User: My target is a GNAT family N-acetyltransferase from Bacteroidota: MNFRIAQEEDLTTLNTISVAAKAYWGYPEAWMQHWHDELTLTTENLINEHVLVLEVDDTIIGFSSLIENNDNYEILHLWLLPTHIGKGFGGKLLEATIEHCVNSNKEIIVEADPHAEAFYQHHGFTTFDKVESFPKGRFLPLMRRKKTAKP

My starting nanobody, numbered sequentially: QVQLVESGGGLVQAGGSLRLSCAASGLTISIITMGWFRQAPGKEREFVAAINPGGSTNYADSVKGRFTISRDNSKNTQYLQMNSLKPEDTAVYYCAASASPSTTLLTVILYWGQGTQVTVSS

Here is the predicted structure of the unmutated complex.
Amino acid sequence: MNFRIAQEEDLTTLNTISVAAKAYWGYPEAWMQHWHDELTLTTENLINEHVLVLEVDDTIIGFSSLIENNDNYEILHLWLLPTHIGKGFGGKLLEATIEHCVNSNKEIIVEADPHAEAFYQHHGFTTFDKVESFPKGRFLPLMRRKKTAKP
Amino acid sequence: QVQLVESGGGLVQAGGSLRLSCAASGLTISIITMGWFRQAPGKEREFVAAINPGGSTNYADSVKGRFTISRDNSKNTQYLQMNSLKPEDTAVYYCAASASPSTTLLTVILYWGQGTQVTVSS
């Protein structure tokens, strides 16, 4: 198991992973089409964000994206291939992201997919608000944790 | 932009063989489940074959023993080898990419190809 910084040649694979992981929960095709741009990393994203790749047996099986804002860090992506969901890899990717990319005790926030709220709670995040998403009337839990609050 | 482009279709005599190809761009096929579907005139699209990242395969009963799905990850291309073709195999064949890790649950199709016509004459 290996963690490394994403490279431009990874983009096609990372974008395959994000779409597959999101679709795995059974969202309607129209919703997936709406999210397409949000799920697609570009070279600009690799320049401006901390993008960490998880490899197992020389195969990319997941990735994360995190940015530093003035007042917090924000997790923008945390995706695993569907073949690797529910096997503990998500927690390892999350903790590696925080360990390698978070350099202060500013809060780490995430707008979590509802299917992932329990995962983040298990890893020390607490829901403190909600944000409206697509489609209208759908809300995401807004969650936070500090680096030092590792469970 | 994701594209799945089928090729290799055509007209063939009953008992003959064809090899279909599906070249993918914007999508890494080695990490997801890939499949083939077909649609005969006036009928619903039906499952033909699937292969998952681990190499496990599944086939519709009507094609077992005659068709073989495979892939070449270095070319980002999957194939369908169709042997002992019958008039009943006449259809448009579609390449598909699925989020499902299982070859038996191709219910979450991410992308479809444009299709390639296979016509089997008696």

How does it sit?

Expert: It rests mainly against target helices. In CDR1, L27, T28, I31 and I32 gather around target T16. In CDR3, A99, V108 and L110 cover the target's V19, A20 and A23, while P101 reaches loop residue T83. All structures and binding effects here are a model's predictions, presumably reasonable but not measured.

User: Binder T28 hydrogen-bonds to target T13 and, through its backbone, T16; binder Y111 grazes V19. With T28V and Y111A, is predicted binding stronger or weaker?

Expert: Stronger, so this becomes the working design. V28 loses the bonds to T13 but lies against target T12 and T13, keeping the backbone bond. A111 makes no lasting contact. Valine may suit the threonine methyl groups, though either swap could explain the gain.

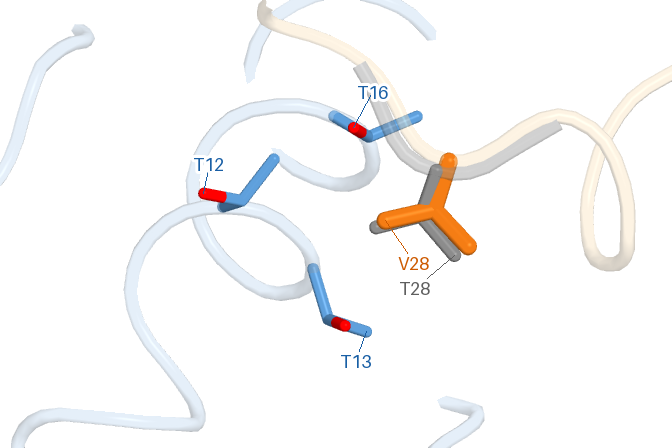
T28V beside target T12, T13 and T16, with the old side chain gray, the new orange and target residues blue. Here and below, any dashes link polar atoms that lie close in one sampled model; only those that persist from model to model count as bonds in the text.

User: Binder P101 now touches target Y24 and T83. Would a P101Q mutant beat the working design?

Expert: Probably not; it is predicted to fall far short. The model cannot place it reliably. Flexible, polar glutamine may be a poor substitute for a compact ring that stiffens the loop.

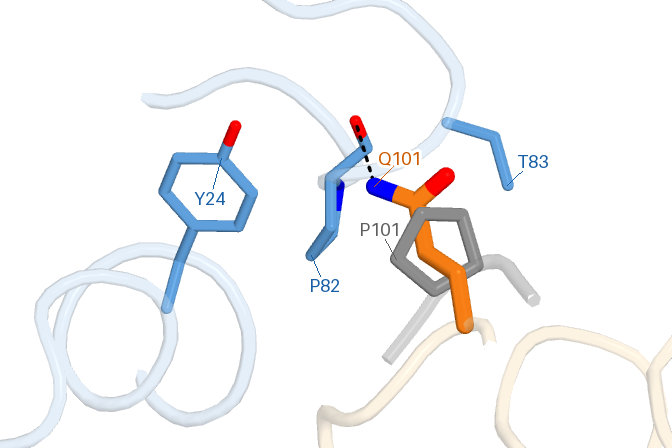
P101Q with target Y24, P82 and T83.

User: Binder A99 sits against target A20. What does A99L do?

Expert: It greatly weakens predicted binding, and no dependable arrangement emerges. Alanine facing alanine suggests a gap too narrow for leucine.

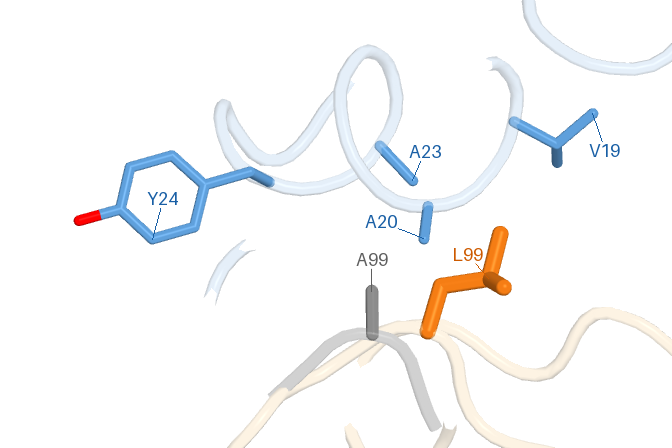
A99L with target V19, A20, A23 and Y24.

User: Binder V108 contacts target A23, and P101 meets Y24 and T83. Verdict on P101L with V108I?

Expert: Highly detrimental, by prediction. I108 still reaches A23, while L101 keeps T83 but loses Y24. That points toward the proline's removal, although this mutant doesn't separate the swaps.

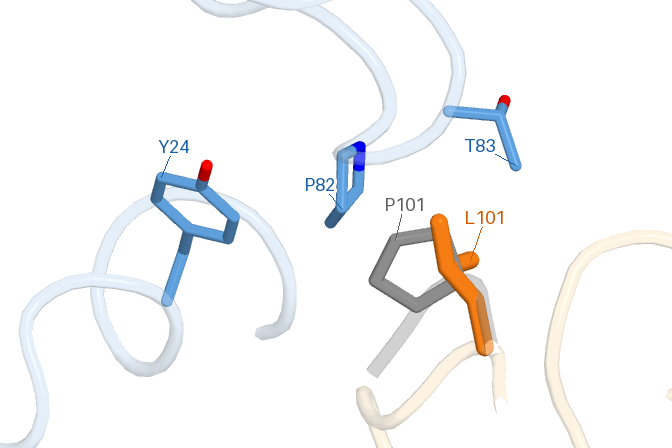
P101L with target Y24, P82 and T83.

User: Binder I31 nestles among target T16, I17 and L81. Which should bind more tightly, I31N or the working design?

Expert: The working design, by a wide predicted margin. The mutant's placement is uncertain. Asparagine probably gives up water there without finding hydrogen-bond partners on a largely nonpolar patch.

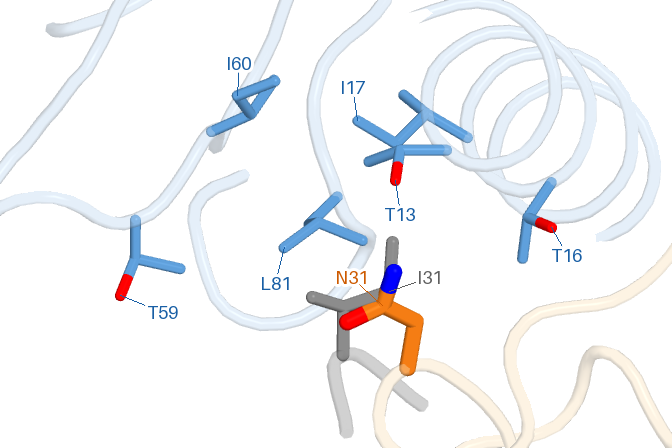
I31N with target T16, I17, L81 and their neighbors.

User: And with I31F against that patch, is predicted binding stronger or weaker?

Expert: Weaker. F31 keeps those target partners and adds T13. Elsewhere, binder V28 gains target T16, V108 gains M32, and I109's backbone bonds to E29. However, binder L27 loses T16, V28 loses T12 and A99 loses A20. The larger ring seems to shift the whole nanobody.

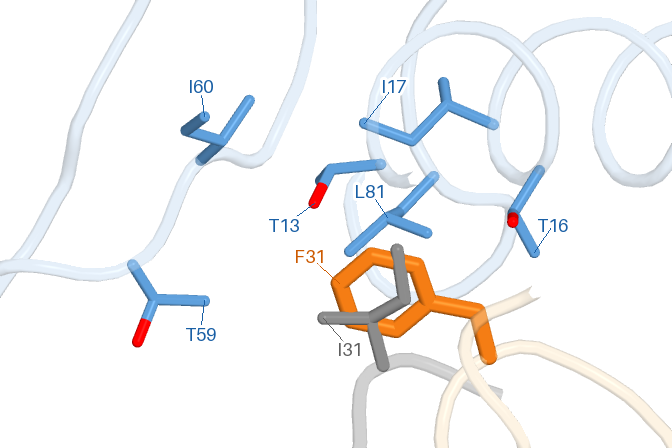
I31F with target T13, T16, I17 and L81.

User: Binder L27 leans on target T16, and V108 on A23. Would L27I with V108I beat the working design?

Expert: Probably not; they are predicted to be about even, so neither swap is kept. I27 holds T16, and I108 touches target Y24 as well as A23. These conservative changes appear tolerated together, making P101L the likelier cause of the earlier drop.

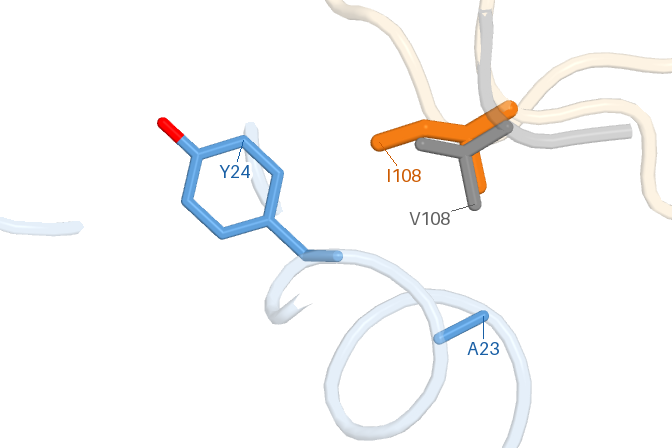
V108I with target A23 and Y24.

User: What does L27F do, at that same contact with target T16?

Expert: It weakens predicted binding. F27 still meets T16, so the contacts don't explain the loss. A flat ring may simply fit less well.

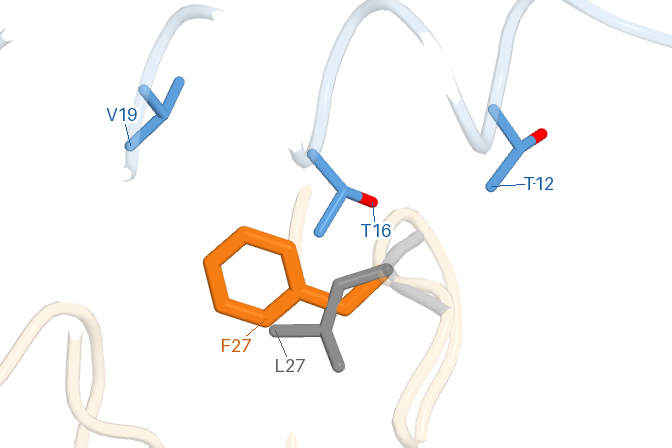
L27F with target T12, T16 and V19.

User: Verdict on I31T with A99P, where the binder touches target T16, I17 and L81, and A20, respectively?

Expert: Strongly detrimental in the model, which finds no trustworthy docking. Threonine shrinks a hydrophobic contact and proline constrains the backbone; either could be responsible.

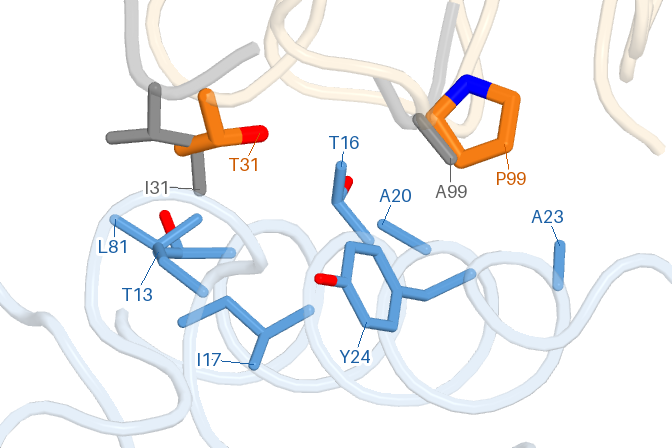
I31T and A99P with target T16, I17, A20 and L81.

User: I31D puts a charge where isoleucine meets target I17 and L81. Which should bind more tightly, this mutant or the working design?

Expert: The working design is predicted to, by far. The mutant has no reliable binding position, plausibly because burying a carboxylate against nonpolar side chains is costly.

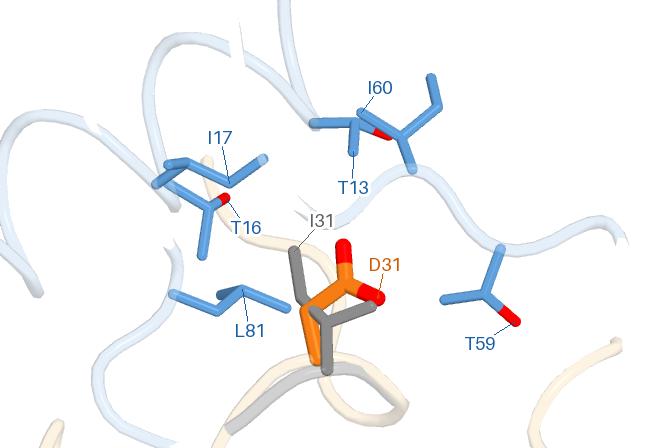
I31D, laid onto the earlier design's pose, with target T16, I17 and L81.

User: With I31T alone at that site, is predicted binding stronger or weaker?

Expert: Much weaker, again without a settled placement. This swap suffices for a loss like that of its pairing with A99P. Threonine branches like isoleucine, but is apparently too small or polar.

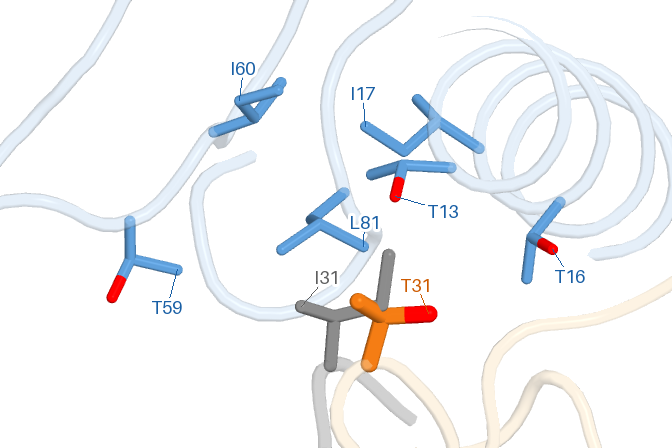
I31T with target T16, I17 and L81.

User: V108G removes the binder side chain touching target A23. Would it beat the working design?

Expert: Most likely, yes; predicted binding improves, and this becomes the working design. G108 only brushes A23, but binder A99 now reaches that residue, and framework W112 hydrogen-bonds to target E29. Less bulk or more flexibility may let CDR3 settle closer.

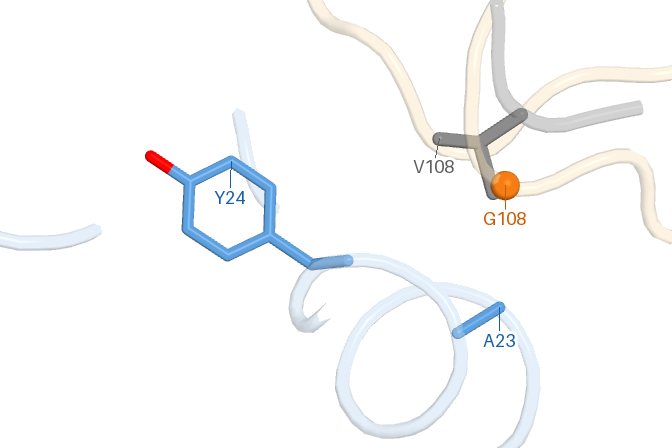
V108G with target A23 and Y24.

User: Binder A99 now spans target A20 and A23, and I109 skims E29. What do A99P and I109Y do together?

Expert: They sharply weaken predicted binding, leaving the complex poorly defined. Proline may distort the loop, or tyrosine may crowd it. Neither is tested alone.

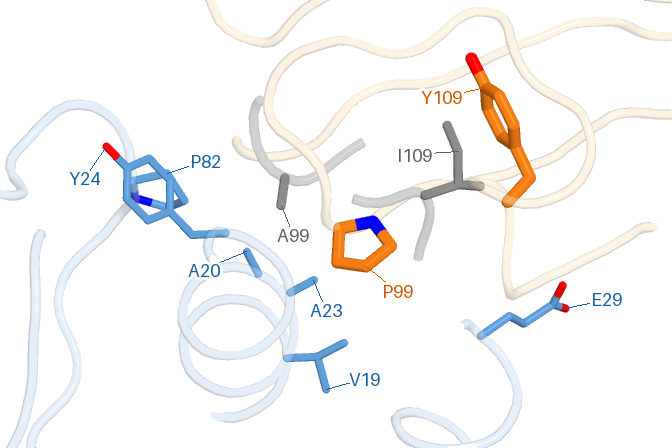
A99P and I109Y with target A20, A23, Y24 and E29.

User: Verdict on L27D with A99Y, replacing the binder's contacts with target T16 and with A20 and A23?

Expert: Predicted to be very detrimental, with no convincing fit. Tyrosine probably overfills the space, as leucine seems to, but the new charge at 27 could also contribute.

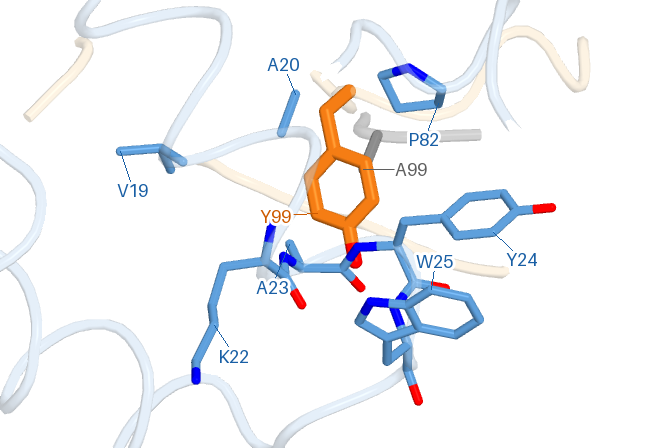
A99Y, laid onto the earlier design's pose, with target V19, A20, A23 and Y24.

User: Binder L27 touches target T16, while I109 hardly reaches E29. Which should bind more tightly, L27I with I109V or the working design?

Expert: The working design, according to the prediction. Both contacts persist, so they offer no explanation. L27I appears tolerated earlier, but in a different background, so I109V cannot be singled out.

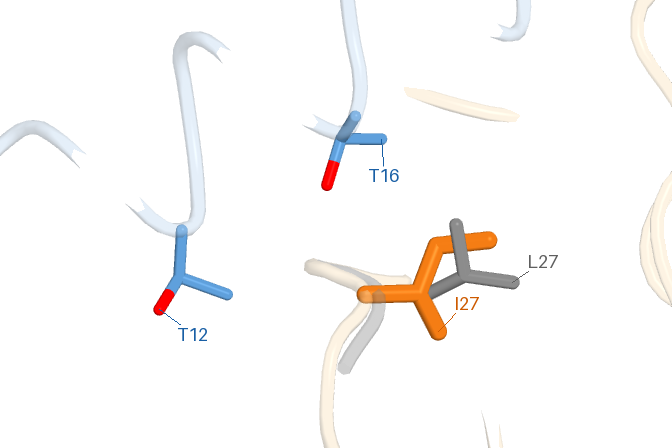
L27I with target T12 and T16.

User: Binder V28 lies against target T12 and T13, with a backbone bond to T16. With V28L, is predicted binding stronger or weaker?

Expert: Weaker. L28 retains T13 and the bond but loses T12. Valine branches nearer the backbone, which may suit this spot better.

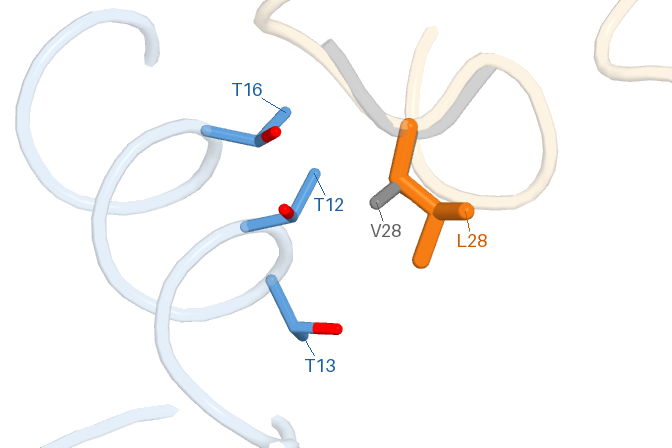
V28L with target T12, T13 and T16.

User: Binder P101 now meets target Y24, P82 and T83. Would P101A beat the working design?

Expert: Probably not; it is predicted to fall short, though less drastically than the glutamine mutant does. A101 keeps only T83. Alanine likely fits, but lacks the ring's surface and rigidity.

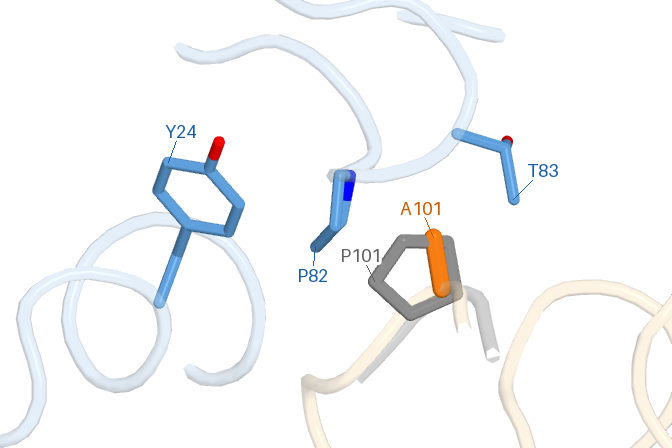
P101A with target Y24, P82 and T83.

User: Which design comes out best overall?

Expert: The one carrying T28V, V108G and Y111A. It has a confidently modelled interface and is predicted to bind far better than the start.

Its sequence: QVQLVESGGGLVQAGGSLRLSCAASGLVISIITMGWFRQAPGKEREFVAAINPGGSTNYADSVKGRFTISRDNSKNTQYLQMNSLKPEDTAVYYCAASASPSTTLLTGILAWGQGTQVTVSS

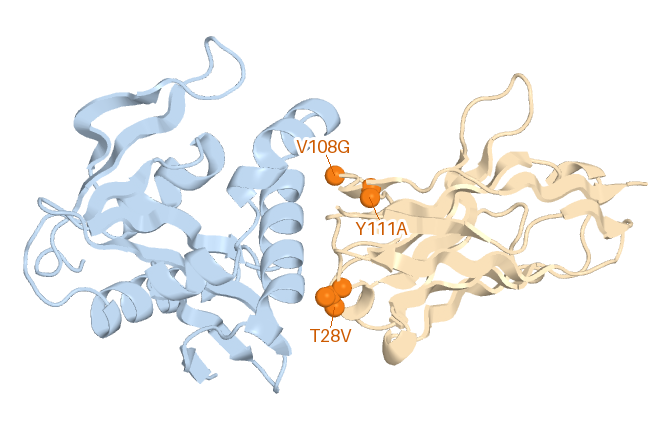
The final complex, with the target pale blue, the binder pale orange and side chains that differ from the start as orange spheres.

User: What does this target want from a binder?

Expert: The predictions favor compact, nonpolar side chains against its helices. In CDR1, that means isoleucine at 31 against target T16 and L81, with L27 and I32 also on T16. Valine at 28 covers target T12 and T13 while its backbone bonds to T16.

In CDR3, they favor little bulk near target A20 and A23: alanine at 99 and glycine at 108. Binder P101 fits against target Y24, P82 and T83. Binder L110 covers V19 and A20, and W112 bonds to E29, though these two positions and I32 are never varied.

The predictions argue against polar or charged residues at 31, aromatic rings at 27 or 31, leucine at 28, enlarging 99, and replacing the proline at 101. A close fit appears to matter more than extra bulk.